# Varying an antibody Fv against asialoglycoprotein receptor 2

The target was the C-type lectin domain of human asialoglycoprotein receptor 2, a subunit of the liver receptor that clears desialylated glycoproteins. The site spanned a helix, short strands and the surrounding loops.

Target sequence: CCPVNWVEHQGSCYWFSHSGKAWAEAEKYCQLENAHLVVINSWEEQKFIVQHTNPFNTWIGLTDSDGSWKWVDGTDYRHNYKNWAVTQPDNWHGHELGGSEDCVEVQPDGRWNDDFCLQVYRWVCEK

Starting Fv: VH: QITLKESGPTLVKPTQTLTLTCTFSGFDPSLTNLLASWIRQPPGKALEWLASIENHKYNAYNPSLKSRLTVTKDTSKNQVVLTMTNMDPVDTATYYCARIELSALLYWGQGTLVTVSS VL: DIQMTQSPSSLSTSVGDRVTITCRASQDIEEYLAWYQQKPGKAPKLLIYDADTLRSGVASRFSGSGSGTDFTFTISSLQPEDVATYFCQQSESHPWTFGQGTKLEIK

The predicted pose of the binder on its target:
């Protein structure tokens, strides 16, 4: 059974924030709940997530901190479901905020976009 | 509740440039990105997608019209602007702006009929 | 460009009847398919997104199904206020494209 205030879907439990954090702080929050930022493995899971996050930009558990895309739970990025916006990922390299890390958020249209990890967005935990 | 309203001229002469503005009301850009599309519909005909603002870094354009189209945004005014050059009578249509959400065009303006004639 | 072919182009039927409209994409668009209703002189209204998901506040008699290239829109029991043109739209890739529409009438 899922904890109170967590939503069950297809054998996993999800918690949807109503406040914002930077990506690393959001992941840390999830880890304190014995969870992780959501890892989206299928279209069905994507649709479920977006129905709960709309219309807010929302962090998910995908990051490019070491030069390759990695899901926080170790799921293999290359062979996993992807829902990038048409022009993404662009691996933004402008260093406008002084950081080189990219983190992934779900846009209001449901597509994924890479963004500076210090942006403050809502987030989703999964366990 | 988000509402959209198109504004601009309703009569344009051939070769002139059309500029239309879409203004969002009930919208807080600090909570959600300003994602929008422009769509037109000639009288009695199918809808045609023109252009979109699809994230903070990228605009997309219908390739058949790309040389004539520019879309820009002003987040501080909650506005999206379409510019279409070299107007022709075949461009007579109702022009809509729409908010992109949920992989679809969730909120639409009422549309503005633009007539191109001498 | 992805062509969206709707059928039928028009349909006349009775109140209470089940209405079915189909939309075929020229390429696999997964589930990136939306259905819109447009009444004369009005802007389109989104009814269904992601092929099968009903927009909040839309009557439950409307439904959608399908994936890939073949999609179906259904009105389970036609009501007088459902007279309109219905069309599909794909958002899998640019340019986003619309079906030509199905004009639905009563009688």

Every structure and binding outcome described here was computed rather than measured. Binder residues carry HC (heavy chain) or LC (light chain), and unprefixed residues belong to the target. Numbering is sequential along each chain. Each variant was made from and compared with the parent, the best design up to that point.

## 1. LC W96R

The variant carrying LC W96R outperformed the parent in predicted binding. The tryptophan, in CDR-L3, had made no steady target contact, and the arginine only grazed Val86, so the contacts did not explain the gain. This variant became the parent.

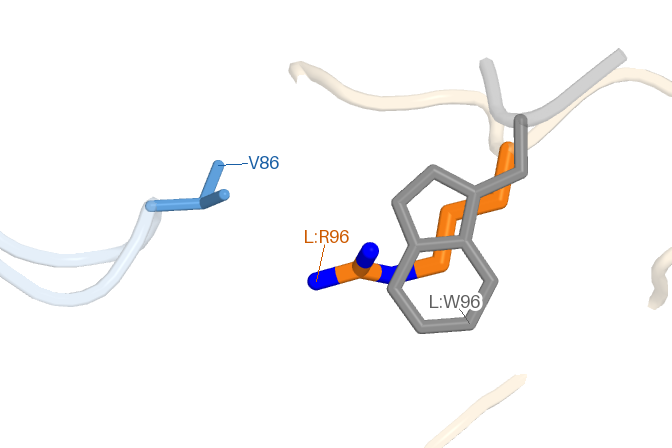
LC W96R beside target Val86, with the old side chain gray, the new one orange and the target blue. Dashes in these pictures mark polar contacts in a single prediction; the description keeps to bonds found in a majority of the models.

## 2. HC L31T and HC E101Q

Predicted affinity with HC L31T and HC E101Q declined slightly. In CDR-H1, threonine rested against Phe56 as leucine had. In CDR-H3, glutamine kept glutamate's hydrogen bond to Asn54 and added packing against Pro55. The extra contact brought no net benefit, and the pair was dropped.

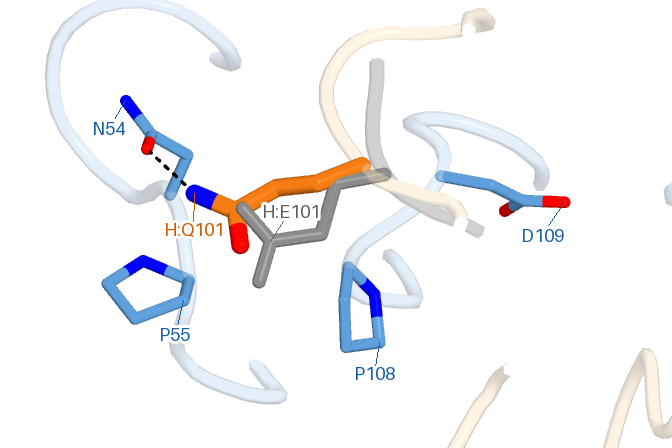
HC E101Q with target Asn54, Pro55, Pro108 and Asp109.

## 3. HC E101Q

When HC E101Q was introduced alone, the computed verdict was impaired binding. Glutamine still bonded to Asn54 and also lay against Pro55 and Pro108, but CDR-H1 shifted its contacts: HC Thr32 and HC Asn33 lost their hydrogen bonds to Pro55 and Asn57. That disturbance may have outweighed the new contacts. The parent stayed.

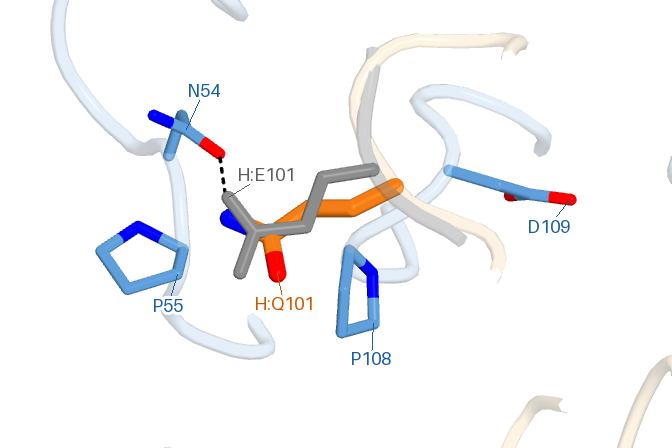
HC E101Q near target Asn54, Pro55 and Pro108.

## 4. HC E54Y

Modelled binding worsened with HC E54Y, which was discarded. This CDR-H2 position traded a backbone hydrogen bond to Gln107 for packing against Thr87, while HC Lys57 lost its salt bridge to Asp114. Accommodating the ring probably pulled the loop from its polar partners.

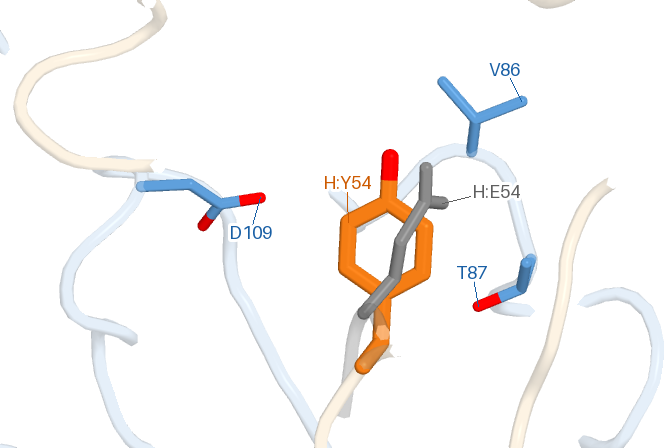
HC E54Y with target Val86, Thr87 and Asp109.

## 5. HC H56D

After HC H56D, the binder was predicted to hold on about as tightly as the parent, which was retained. The CDR-H2 histidine had only brushed Asn113 and Asp115, and aspartate found no steady partner, so there was apparently little to lose.

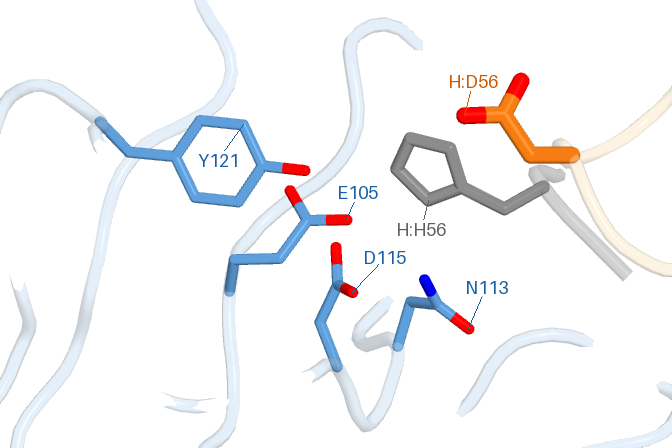
HC H56D with target Glu105, Asn113, Asp115 and Tyr121.

## 6. HC L102F

What HC L102F produced was essentially unaltered binding in the model. Phenylalanine preserved this CDR-H3 position's packing against Asn54 and its backbone hydrogen bond with Pro108, and also reached Val50. Leucine seemed to supply enough bulk already, and it stayed.

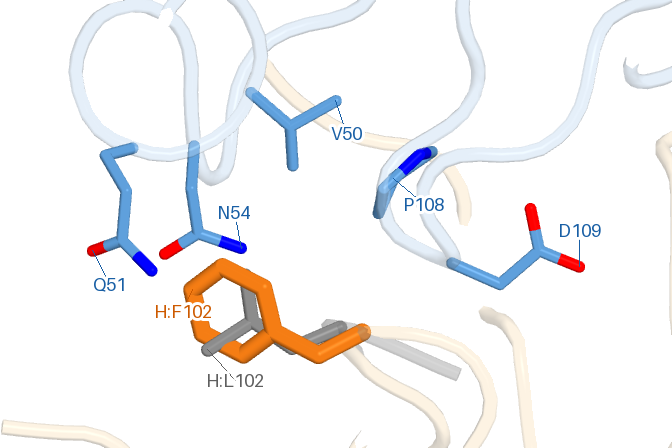
HC L102F with target Val50, Gln51, Asn54 and Pro108.

## 7. HC L31T and HC L102F

The variant carrying HC L31T and HC L102F roughly matched the parent in predicted binding and was not kept. Threonine maintained the Phe56 contact, and phenylalanine again reached Val50. Elsewhere, hydrogen bonds formed to Val86 and Thr87 while others to Asp114 and Arg111 disappeared, perhaps an even exchange.

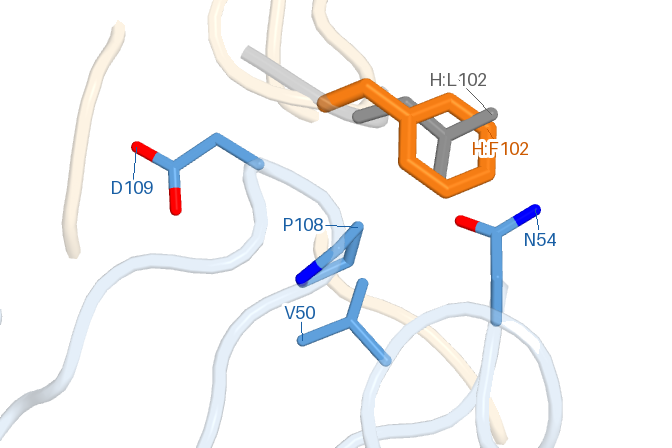
HC L102F near target Val50, Asn54, Pro108 and Asp109.

## 8. HC L31T and HC Y58N

Computed affinity with HC L31T and HC Y58N showed no real departure from the parent, which remained. Threonine again met Phe56. In CDR-H2, tyrosine's packing against Thr87 gave way to asparagine's glancing contacts with Thr87, Gln88 and Asp90, suggesting that the ring was dispensable.

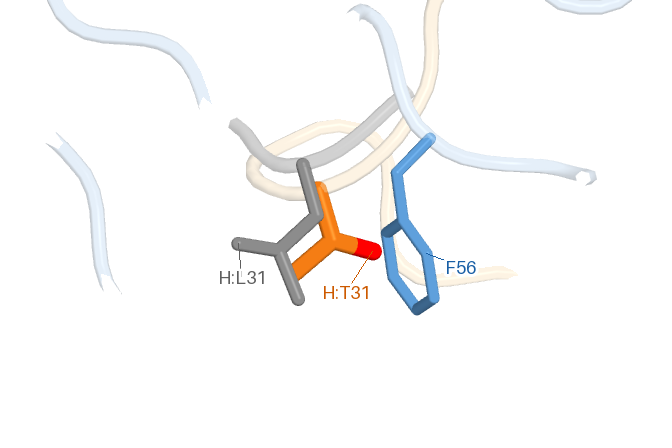
HC L31T beside target Phe56.

## 9. HC N55Q and HC H56F

When HC N55Q and HC H56F were introduced, the predicted verdict was severe impairment. Both CDR-H2 positions had only skimmed the target. Now glutamine hydrogen-bonded to Asn57 and Glu105, and phenylalanine pressed against a patch including Ala85, Thr87 and Asn113. However, HC Asn33, HC Glu54 and HC Lys57 lost hydrogen bonds, so the larger pair may have displaced better interactions. Neither was kept.

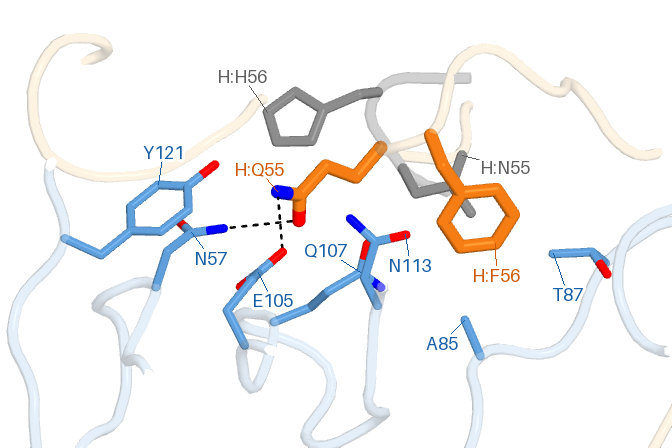
HC H56F and HC N55Q with target Asn57, Ala85, Thr87, Glu105, Gln107 and Asn113.

## 10. LC Y32R

Modelled binding held steady with LC Y32R, in CDR-L1. Like tyrosine, arginine hydrogen-bonded to Asn83 and lay against Arg111. This brought like charges together, a cost possibly offset by a new salt bridge between LC Glu92 and Arg111. The parent kept its tyrosine.

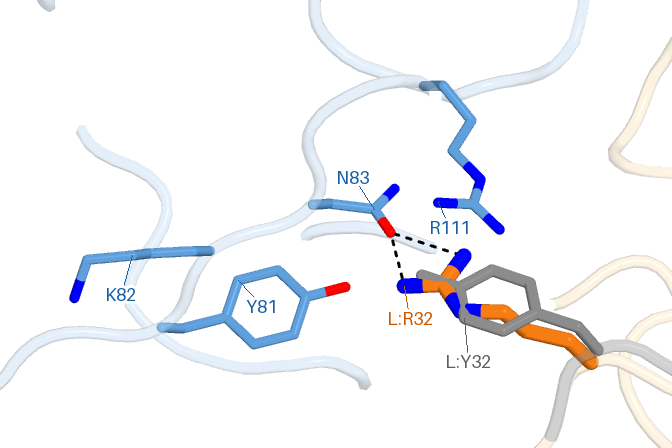
LC Y32R with target Tyr81, Lys82, Asn83 and Arg111.

## 11. HC S103R and LC T53E

After HC S103R and LC T53E, the binder was predicted to hold on far more loosely, and both were dropped. The CDR-H3 serine had hydrogen-bonded to the Asp109 backbone, and the CDR-L2 threonine to Lys47. The variant could not be placed reliably on the target. Arginine may have crowded a close backbone pairing, but neither replacement was tested alone.

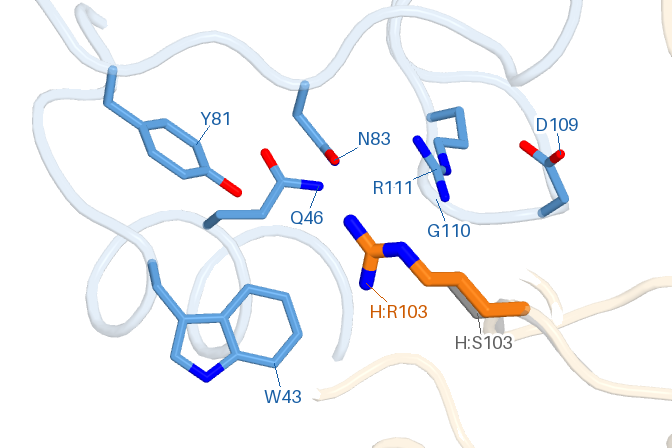
HC S103R with target Trp43, Asp109, Gly110 and Arg111.

## 12. HC K57T and HC E101K

What HC K57T and HC E101K produced was much weaker computed binding, so the parent stayed. One removed the CDR-H2 lysine that paired with Asp114, and the other reversed the charge of the CDR-H3 residue bonded to Asn54. With no dependable structure for the variant, contacts could not show which mattered more.

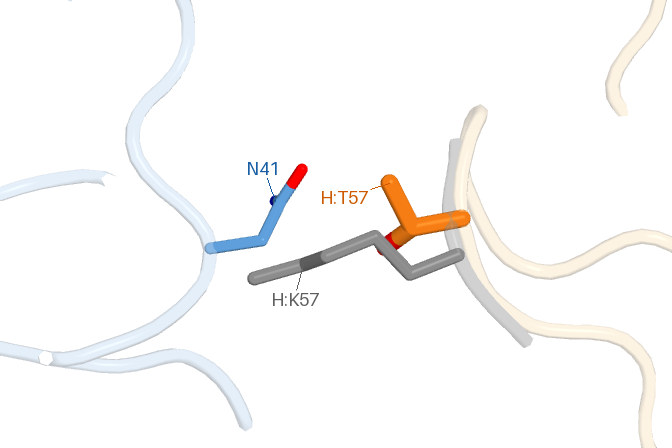
HC K57T with target Asn41, the old binder overlaid on the new pose.

## 13. HC L31T and HC N33D

The variant carrying HC L31T and HC N33D outperformed the parent in predicted binding and took its place. Threonine preserved the Phe56 contact. Aspartate, also in CDR-H1, kept the backbone hydrogen bond to Asn57 and added a side-chain bond to it and packing against Pro108, despite sitting near acidic Glu105. These additions plausibly helped, although HC N33D was never tested alone.

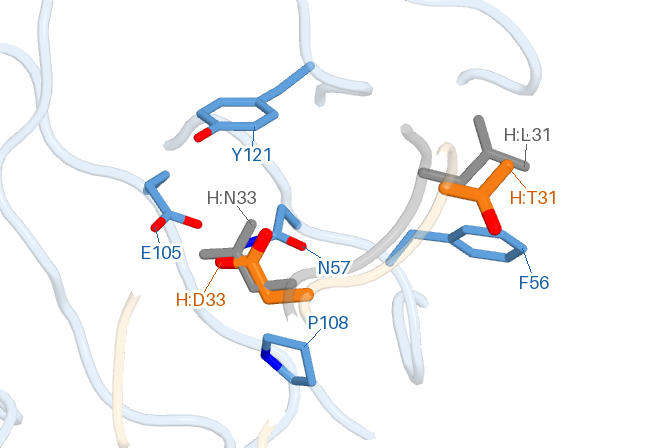
HC N33D and HC L31T with target Phe56, Asn57, Glu105 and Pro108.

## 14. HC K57H

Predicted affinity with HC K57H stayed about level with the new parent. Lysine had formed salt bridges with Asp90 and Asp114 and hydrogen bonds to Gln88 and Asn113, whereas histidine merely grazed Asp115. The contacts did not explain this tolerance, though exposed salt bridges often yield little because water competes for the charges. Lysine was retained.

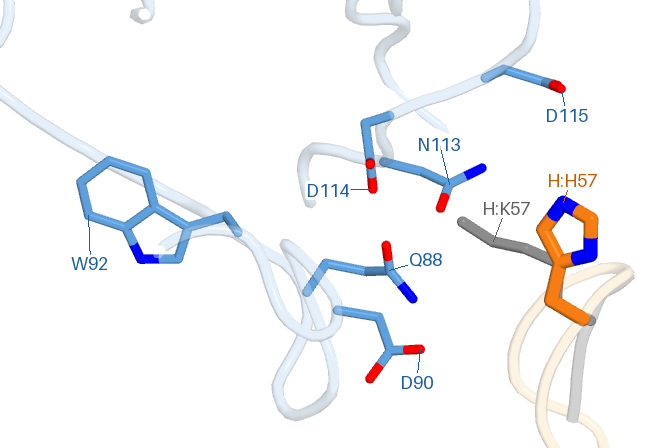
HC K57H with target Gln88, Asp90, Asn113, Asp114 and Asp115.

## 15. HC H56K and HC E101Q

When HC H56K and HC E101Q were introduced, the computed verdict was no appreciable change. Lysine turned histidine's faint contacts into a salt bridge with Asp115 and a hydrogen bond to Tyr121. Glutamine held Asn54 but lost the packing against Pro55. Since HC E101Q had been unfavorable in an earlier parent, opposing effects may have cancelled. Neither was carried forward.

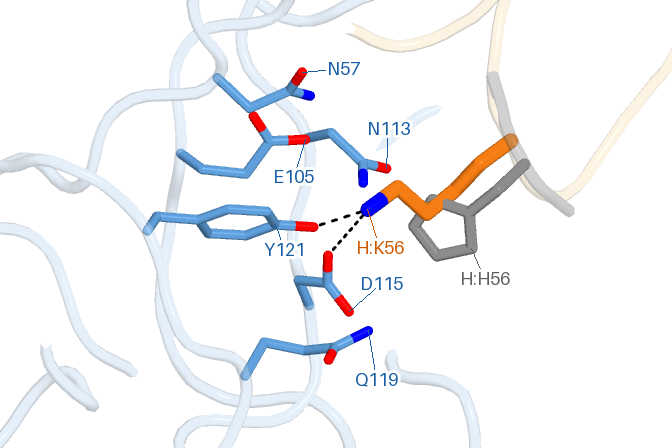
HC H56K with target Asn113, Asp115 and Tyr121.

## 16. HC N55Y and HC R99W

Modelled binding worsened sharply with HC N55Y and HC R99W, and both were discarded. The CDR-H2 asparagine had lightly touched Gln88, Gln107 and Asn113, and the CDR-H3 arginine Pro55 and Pro108. No trustworthy complex emerged. One or both rings may have been too bulky for the loops to keep their shape.

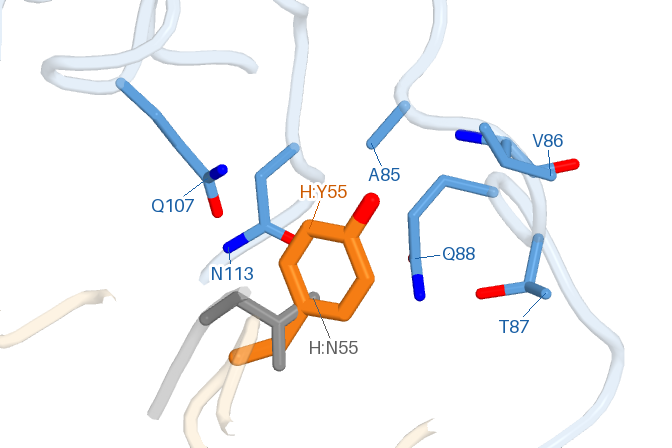
HC N55Y with target Thr87, Gln88, Gln107 and Asn113.

## 17. HC D33T and HC L102F

After HC D33T and HC L102F, the binder was expected to hold on about as tightly as the parent, which stayed. Threonine kept the Asn57 bonds and Pro108 packing without placing a charge near Glu105, and phenylalanine reached Val50 and Gln51. Meanwhile HC Lys57 lost its bonds to Asn113 and Asp114.

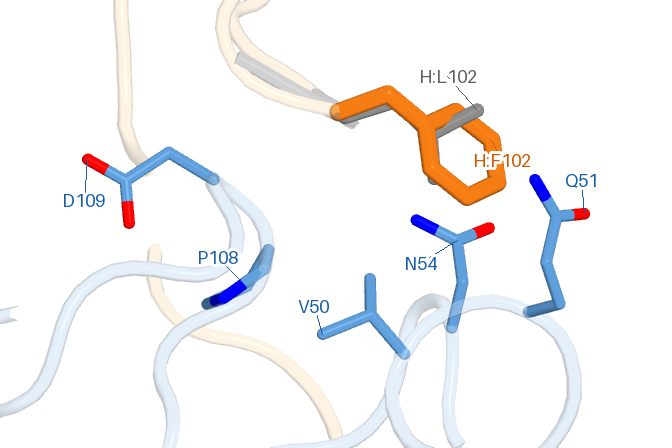
HC L102F beside target Val50, Gln51, Asn54 and Pro108.

## 18. HC D33S and LC E30N

What HC D33S and LC E30N produced was slightly tighter predicted binding, and both were kept. Serine preserved the Asn57 and Pro108 contacts while removing the negative charge near Glu105. Threonine had done likewise without a net gain, so charge relief was at most a partial explanation. LC position 30, in CDR-L1, made no steady target contact before or after, and neither replacement could be credited alone.

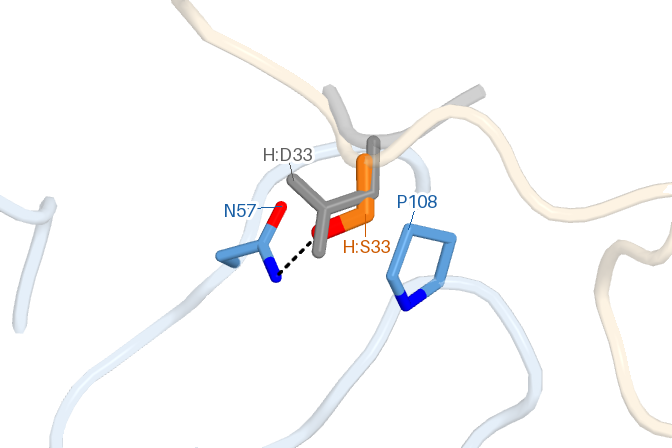
HC D33S with target Asn57 and Pro108.

## The resulting design

Variant 18 was the best overall, carrying HC L31T, HC N33S, LC E30N and LC W96R relative to the start. Its predicted binding was far better than the starting design's, with moderate confidence in the modelled interface.

Final Fv: VH: QITLKESGPTLVKPTQTLTLTCTFSGFDPSTTSLLASWIRQPPGKALEWLASIENHKYNAYNPSLKSRLTVTKDTSKNQVVLTMTNMDPVDTATYYCARIELSALLYWGQGTLVTVSS VL: DIQMTQSPSSLSTSVGDRVTITCRASQDINEYLAWYQQKPGKAPKLLIYDADTLRSGVASRFSGSGSGTDFTFTISSLQPEDVATYFCQQSESHPRTFGQGTKLEIK

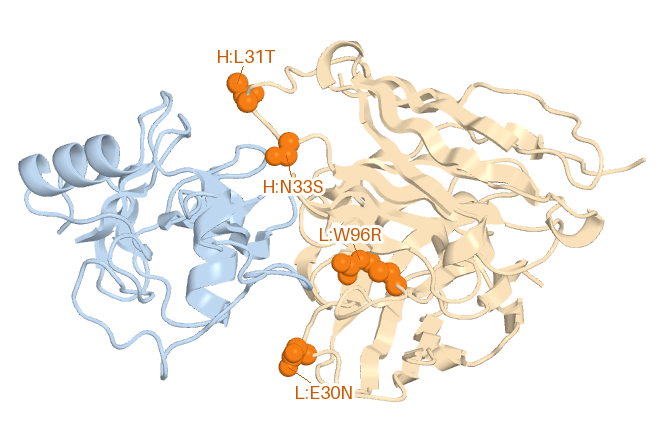
The whole final complex, with the target pale blue, the binder pale orange and side chains that differ from the start as orange spheres.

## What this target wants from a binder

The predictions favored heavy-chain loops fitted closely against Asn54 to Asn57 and Gln107 to Asp109. HC position 33 suited a small polar side chain that bonded to Asn57 and lay against Pro108, while leucine or threonine at HC 31 covered Phe56. Glutamate remained preferred at HC 54 and HC 101. Leucine or phenylalanine at HC 102 and serine at HC 103 paired with the backbone of Pro108 and Asp109. HC Lys57 and HC Tyr58 made contacts but appeared replaceable.

The light chain covered Trp43, Lys47, Asn83 and Arg111. Tyrosine or arginine at LC 32 served to bond with Asn83, and arginine was favored over tryptophan at LC 96 for reasons the contacts left open.

The predictions disfavored every variant that put tyrosine or phenylalanine at HC 54 to 56, as well as the charge-changing pairs HC S103R with LC T53E and HC K57T with HC E101K, though most of that evidence came from combined replacements. Overall, they favored preserving the existing backbone hydrogen bonds over adding contacts with larger side chains.